Biochemist: The target is a response regulator from an uncultured Jannaschia species, possibly just one domain of it. The site mixes helices, loops and a short strand, with greasy side chains lying among charged ones. How does a nanobody cover the first kind without burying the second unpaired?

The target sequence: MRPEHDIPPETRPIRVLVLDDEPMILMGLRHTFISAGFEPICARSCAKALKAIDERSPDVAILDVNLGHETCEVVAHRLRKMQVPFALHTGDLDRQGELVTRLAAAILAKPSFPETIVQVVQNLHRDRTETSSEEFGAKVR

The starting nanobody: QVQLVESGGGLVQAGGSLRLSCAASGFTGSIYIMAWYRQAPGKEREWVAAIFVLNGITKYADSVKGRFTISRDNAKNTVYLQMNSLKPEDTAVYYCYVSTIREYWGQGTQVTVSA

Structure prediction before any mutation:
Amino acid sequence: MRPEHDIPPETRPIRVLVLDDEPMILMGLRHTFISAGFEPICARSCAKALKAIDERSPDVAILDVNLGHETCEVVAHRLRKMQVPFALHTGDLDRQGELVTRLAAAILAKPSFPETIVQVVQNLHRDRTETSSEEFGAKVR
Amino acid sequence: QVQLVESGGGLVQAGGSLRLSCAASGFTGSIYIMAWYRQAPGKEREWVAAIFVLNGITKYADSVKGRFTISRDNAKNTVYLQMNSLKPEDTAVYYCYVSTIREYWGQGTQVTVSA
């Protein structure tokens, strides 16, 4: 006999934080992630993203670099401290190359196909689980 | 155990060339960024060049654009910095940087460009 509500926590959808100040981009990404079986957490500012991080504990993130009068830098720093992987979603790599290098694991150019975006998020999530089990053969300086 | 091993630094006259290498080993996950930074005496560490591994895109600081080329050997997780037309202001300790979900830094290799 199986309980009706006995769903193991590890079977929940992957929570993806999506930070972008443009509403149409944000809603498009939300749709893309829901359709791919993720739980998107949408934010339009760094303040909203930081609150969501504290309340909802995302597993992975996609961050727009330019958010009007601010950049995603504070959110990226928080996620790196928490070892939550993220990709930067940007249309200005020439101007942002140093910042992007300093802050991110992966880069998604604007625009990107939905399938590419989903694949990057899946890869980042997989890498988190594999990296957290690092043992023999890893060398830290 | 993660290891970054840099080589190729040295003393060279202005106008000359050097090729730096950084062999990265011991990673169990994906590498996302491989880059070079440098730090001259009395100055802050500065970004020089990067490869964004997922897309293959390369980017350069304005001060080195057209003179330096970053490249990698996919099979060996080795990144190179070809430095041509070297100037005295390129004198610095050059650091290999690798980003996965974590950040890793090499010990640095000295590049000295004499006038």
């Amino acid at each position: 006999m199986r309980p009706e509500h006995d769903i193991p926590p590890e079977t929940r959808p992957i929570r993806v934080l999506v930070l972008d100040d443009e509403p149409m981009i944000l809603m498009g990404l939300r749709h893309t992630f829901i359709s791919a079986g993720f739980e998107p957490i949408c934010a339009r500012s760094c303040a909203k993203a930081l609150k969501a991080i504290d309340e909802r504990s995302p597993d992975v993130a996609i961050l727009d670099v330019n958010l009007g009068h601010e950049t995603c830098e504070v959110v990226a720093h928080r996620l790196r401290k928490m070892q939550v992987p993220f990709a930067l979603h940007t249309g200005d790599l020439d101007r942002q190359g140093e910042l992007v290098t300093r802050l991110a694991a992966a880069i998604l150019a604007k625009p990107s196909f939905p399938e590419t975006i989903v694949q990057v998020v899946q890869n980042l999530h997989r890498d988190r689980t594999e990296t957290s089990s690092e043992e023999f053969g890893a060398k830290v300086r | 155990q993660v290891q970054l091993v840099e080589s190729g630094g040295g003393l060279v006259q202005a106008g000359g060339s050097l090729r730096l290498s950084c062999a990265a080993s011991g990673f169990t996950g994906s590498i996302y960024i491989m880059a070079w930074y440098r730090q001259a005496p009395g100055k802050e560490r500065e970004w020089v060049a990067a490869i964004f591994v997922l897309n293959g895109i390369t980017k350069y600081a304005d001060s080195v654009k057209g003179r330096f080329t970053i490249s990698r050997d996919n099979a060996k997780n080795t990144v190179y910095l070809q430095m041509n037309s070297l100037k005295p202001e390129d004198t610095a300790v050059y650091y290999c940087y690798v980003s996965t979900i974590r950040e890793y830094w090499g010990q640095g290799t000295q590049v000295t460009v004499s006038a």

Structural biologist: That is the question for each variant. All structures and binding effects here are computed predictions, not measurements. Residues are numbered sequentially along each chain, not by an antibody scheme.

Biochemist: The binder's A50, in CDR2, rests against target T101. Can I order A50S without worrying about losing binding?

Structural biologist: Yes, predicted binding improves, and this becomes the working design. S50 hydrogen-bonds to that threonine, while binder W47 gives up its own hydrogen bond there and F52 loses contact with it. A small hydroxyl probably suits this partly polar neighbor better than a methyl does.

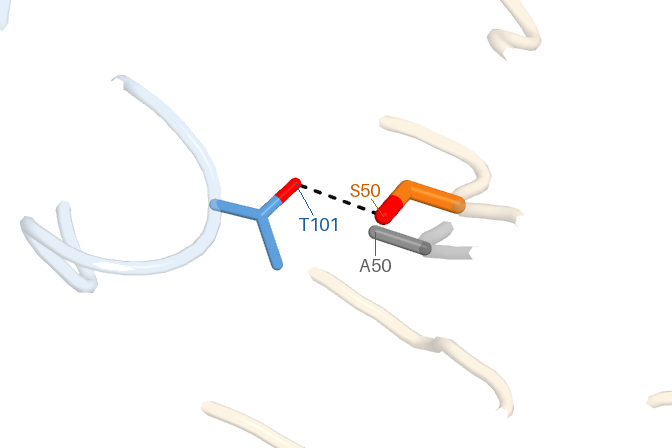
A50S beside target T101, with the old side chain gray, the new one orange and target residues blue. Here and below, any dashes link polar atoms that lie close in one sampled model; a bond that most other predictions lack is treated as absent in the text.

Biochemist: Binder I33 in CDR1 also touches target T101, and S99 in CDR3 hydrogen-bonds to the backbone of target A104. With I33V/S99A, would the nanobody hold on more firmly?

Structural biologist: More firmly, by prediction, so both mutations are kept. V33 only grazes target T101, A104 and A105, A99 nestles against A104, and binder F52 regains T101. Smaller side chains may let the surfaces settle together, but neither mutation can take the credit alone.

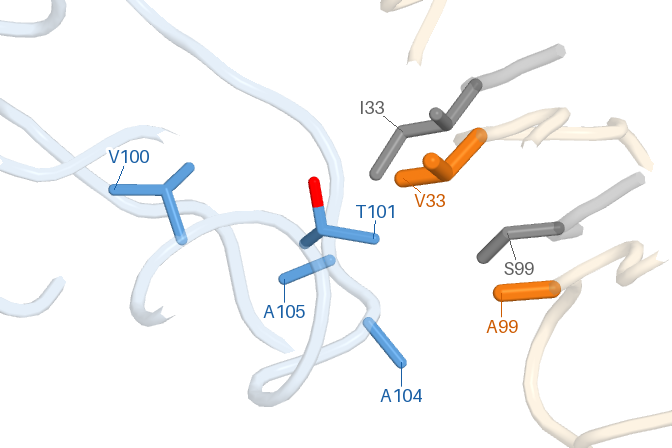
I33V/S99A near target V100, T101, A104 and A105.

Biochemist: Binder G29, in CDR1, only brushes target D127. If G29F goes in, is the complex more or less stable?

Structural biologist: Much more stable in the model, and it joins the working design. Yet F29 makes no lasting target contact. The pose shifts: binder T28 gains target N123 and a backbone hydrogen bond to D127, and Q1 gains one to E134, while binder S30, Y32 and Y37 each lose a contact. The effect looks indirect, perhaps because replacing a flexible glycine reshapes the loop.

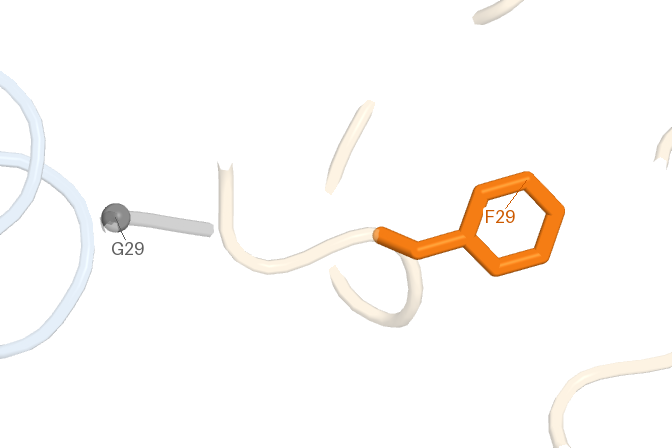
G29F, with the old binder laid onto the new pose and no target residue close enough to draw.

Biochemist: Binder Y32 lies against target A105, L124 and D127, and hydrogen-bonds to that aspartate. Does Y32R leave binding unchanged?

Structural biologist: No, predicted binding falls sharply. R32 forms a salt bridge with D127 and a hydrogen bond to the A105 backbone, but leaves L124. Binder V33 also loses its backbone hydrogen bond with A105. The charge pair apparently cannot replace a ring that covers nonpolar surface while also bonding to the aspartate.

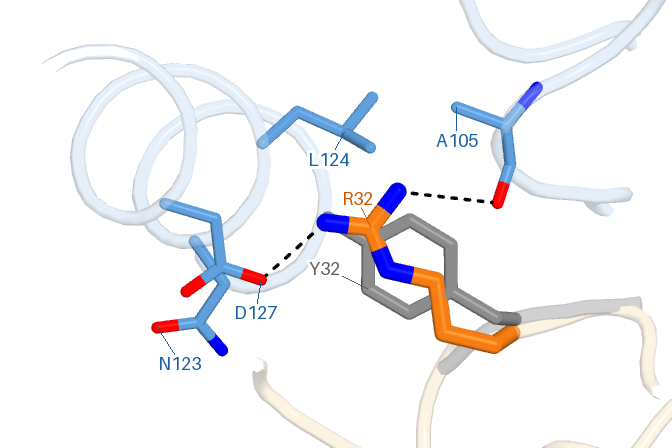
Y32R with target A105, N123, L124 and D127.

Biochemist: Binder V33 now touches target T101, A106 and I107, besides that backbone bond. Does the reversion V33I improve recognition?

Structural biologist: No, predicted recognition is about the same, and valine stays. Isoleucine keeps those interactions and adds contact with target A105. In this pose, either branched hydrophobic side chain seems to suffice.

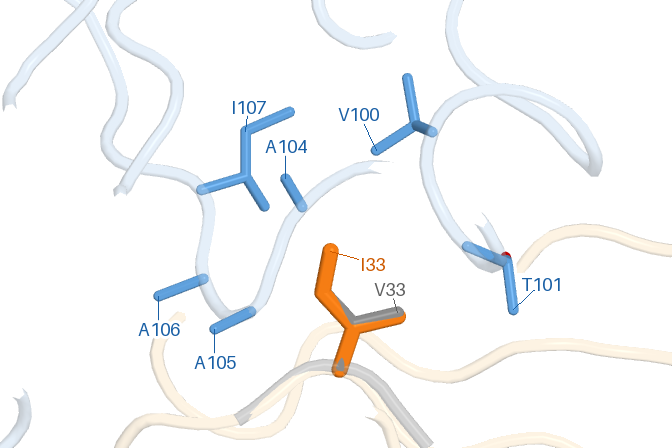
V33I with target T101, A105, A106 and I107.

Biochemist: Binder I31 sits on target V120, N123 and L124, and binder I101, in CDR3, on Q83, P85, R128 and T131. Does I31Y/I101F hold on as well as before?

Structural biologist: No, its modelled hold is far weaker. F101 keeps the same partners. Y31 gains hydrogen bonds to target N123 and the I107 backbone but leaves L124, and binder Y32 loses D127. The rings may be too bulky, though I cannot separate their effects.

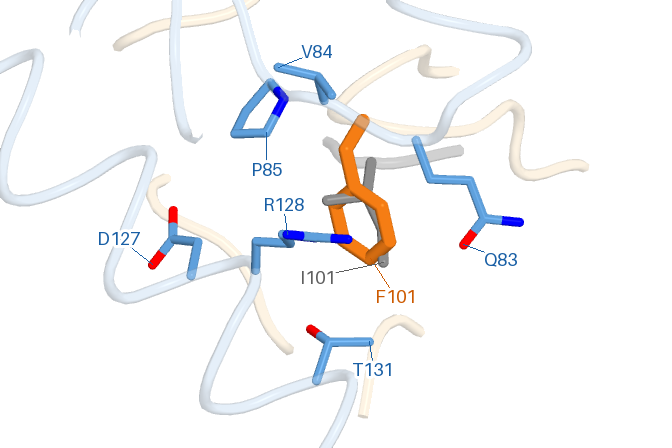
I101F, from I31Y/I101F, with target Q83, P85, R128 and T131.

Biochemist: Binder A99 now lightly touches target R80, T101, A104 and A105. Is A99E safe to order?

Structural biologist: No, binding is expected to drop steeply. No reliable pose emerges, so I have no new contacts to describe. Despite the nearby arginine, a carboxylate may be too large and too costly to strip of water here.

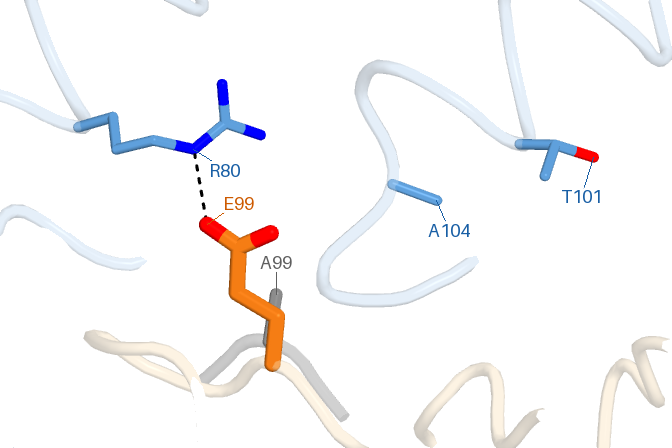
A99E near target R80, T101 and A104.

Biochemist: Binder Y97, in CDR3, leans on the target's T101 and R102. Would Y97F give a firmer hold?

Structural biologist: No, the predicted hold is about as firm as before, so tyrosine stays. F97 keeps both contacts, though binder L54 loses target T116. The hydroxyl appears dispensable.

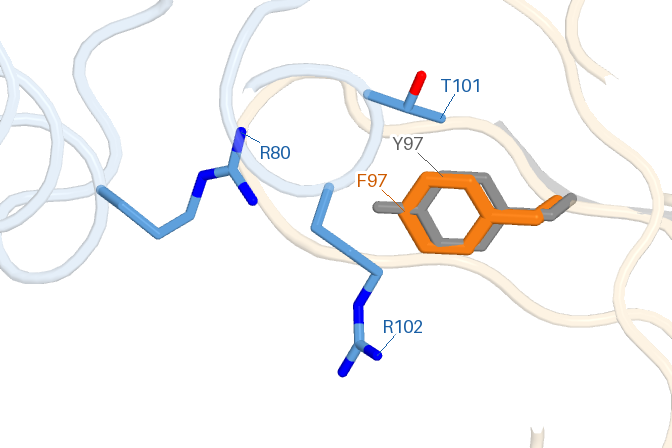
Y97F with target R80, T101 and R102.

Biochemist: Binder E103 forms a salt bridge with the target's R102, the arginine Y97 touches. With Y97F/E103Y, is the complex more or less stable?

Structural biologist: Far less stable, as computed, and the model cannot place the binder with confidence. Since Y97F alone changes little, E103Y is the likely cause, presumably because it removes the arginine's charge partner.

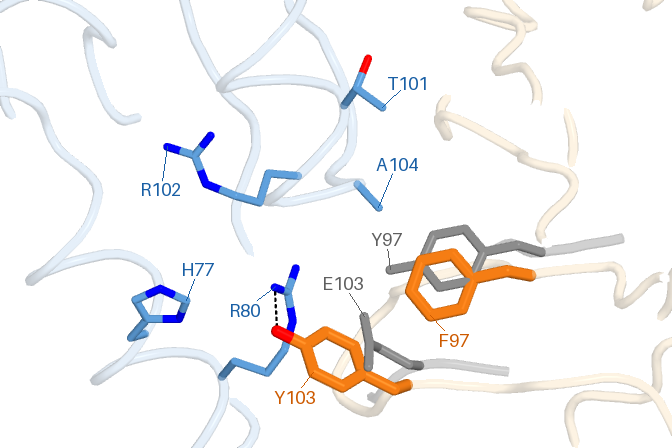
Y97F/E103Y near target R80, T101 and R102.

Biochemist: The binder's own R102 hydrogen-bonds to target Q83 and pairs with E135, while binder T100 skims P85 and A105. Is binding unchanged by T100L/R102N?

Structural biologist: No, it goes down heavily in the prediction. N102 hydrogen-bonds to E135, but the salt bridge and the Q83 bond are gone, and L100 makes only glancing contact with target A105, D127 and T131. Losing arginine's charge and reach is a plausible cause, though the leucine may contribute.

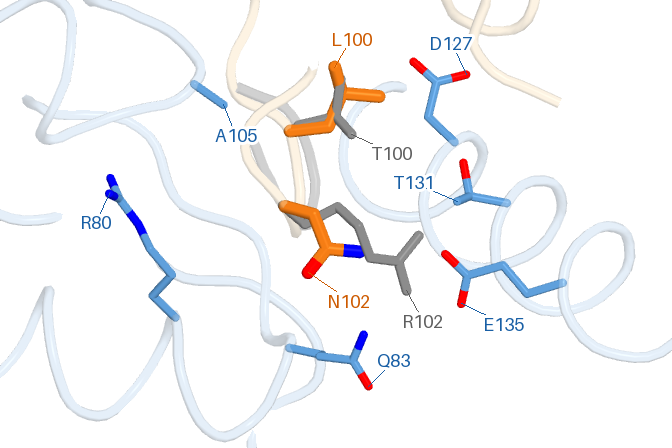
T100L/R102N with target Q83, A105, D127, T131 and E135.

Biochemist: In CDR2, binder L54 meets target T116 and V120. Does L54Y improve recognition?

Structural biologist: No, predicted recognition worsens greatly. Y54 touches T116 and hydrogen-bonds to it, but loses V120. Leucine's fit against the valine probably matters more than the added polar bond.

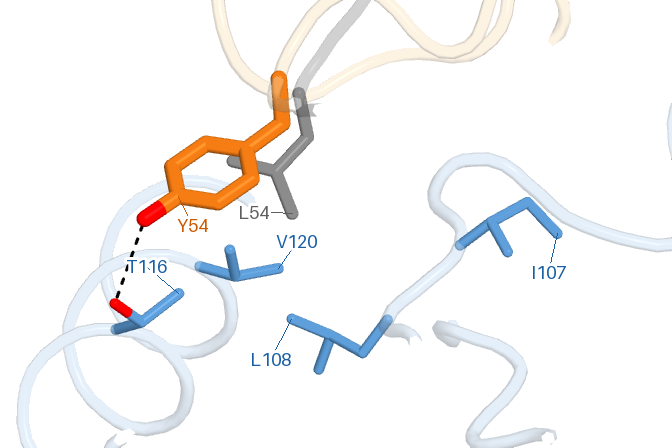
L54Y with target I107, L108, T116 and V120.

Biochemist: Back to binder V33, against target T101, A106 and I107, with its backbone bonded to A105. Does V33S hold on just as well?

Structural biologist: No, it is predicted to hold far less well, with no dependable pose. Serine could still make the backbone bond, so the missing hydrophobic bulk, which valine and isoleucine both supply, is the likelier problem.

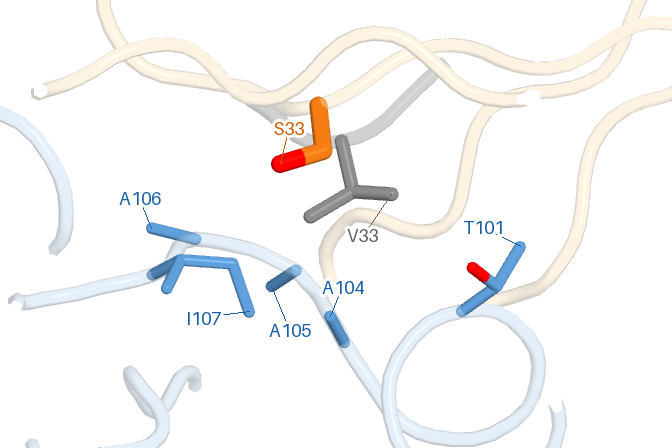
V33S near target T101, A105, A106 and I107.

Biochemist: And binder I31, on target V120, N123 and L124: can I order I31M without losing binding?

Structural biologist: No, expect a large loss. M31 gains target A106 and a backbone hydrogen bond with I107 but leaves V120, and binder Y32 and V33 shed some packing. Methionine and tyrosine both make that backbone bond in variants that fare badly, which suggests that isoleucine's compact, branched shape counts for more.

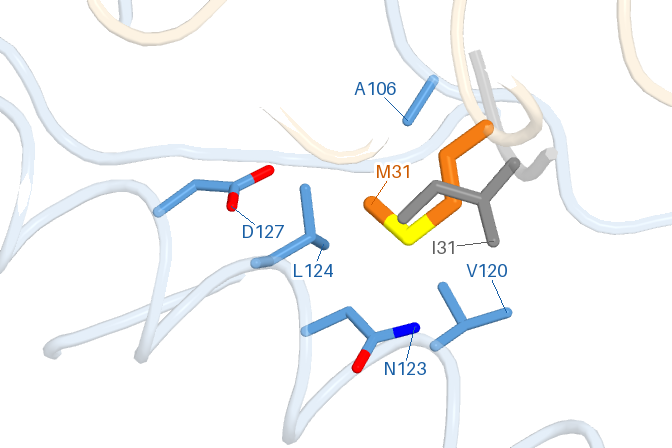
I31M with target A106, V120, N123, L124 and D127.

Biochemist: Would V33P, replacing the valine that covers target T101, A106 and I107 and bonds to A105, make the grip firmer?

Structural biologist: No, the computed grip is much looser, and no trustworthy pose is found. Proline is nonpolar, but it lacks an amide hydrogen and constrains the chain, so it may spoil both the backbone pairing and the side-chain fit.

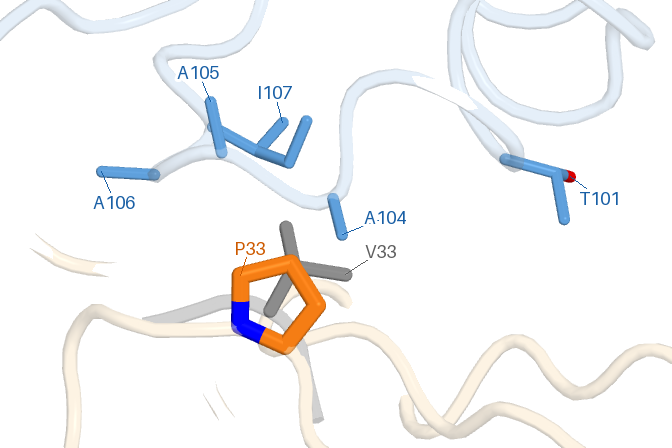
V33P near target T101, A105, A106 and I107.

Biochemist: Binder Y97 covers target T101 and R102, and the binder's R102 engages Q83 and E135. Does Y97N/R102Y make the complex more or less stable?

Structural biologist: Much less stable by prediction, with the binder's placement uncertain. The pair removes a ring at one position and a salt bridge at the other, and either loss could be responsible.

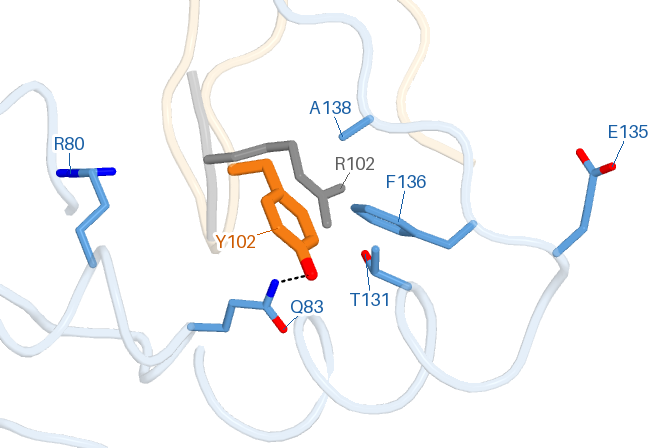
R102Y, from Y97N/R102Y, near target R80, Q83, T131 and E135.

Biochemist: Which design comes out best overall?

Structural biologist: The working design carrying G29F/I33V/A50S/S99A. It is predicted to bind far better than the start, with a confidently modelled interface.

Its sequence: QVQLVESGGGLVQAGGSLRLSCAASGFTFSIYVMAWYRQAPGKEREWVASIFVLNGITKYADSVKGRFTISRDNAKNTVYLQMNSLKPEDTAVYYCYVATIREYWGQGTQVTVSA

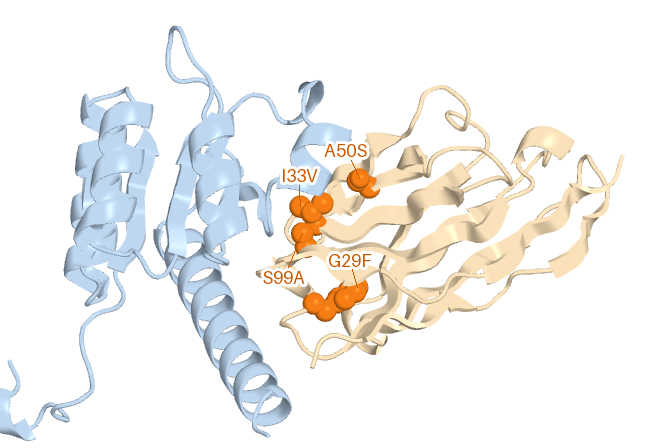
The final complex, with the target pale blue, the binder pale orange and the side chains that differ from the start as orange spheres.

Biochemist: So what does this target want from a binder?

Structural biologist: The predictions favor a closely fitted CDR1: isoleucine at 31 on target V120 and L124, tyrosine at 32 spanning L124 and D127, and valine or isoleucine at 33 along the target strand. Phenylalanine at 29 seems to help indirectly. In CDR2, they favor serine at 50 for target T101 and leucine at 54 for V120.

In CDR3, they favor an aromatic ring at 97, a small residue at 99, glutamate at 103 for the target's R102, and arginine at 102 for its E135, although the CDR3 evidence comes largely from paired mutations. Avoid serine or proline at 33, glutamate at 99, and trading fitted hydrophobic contacts for extra polar bonds.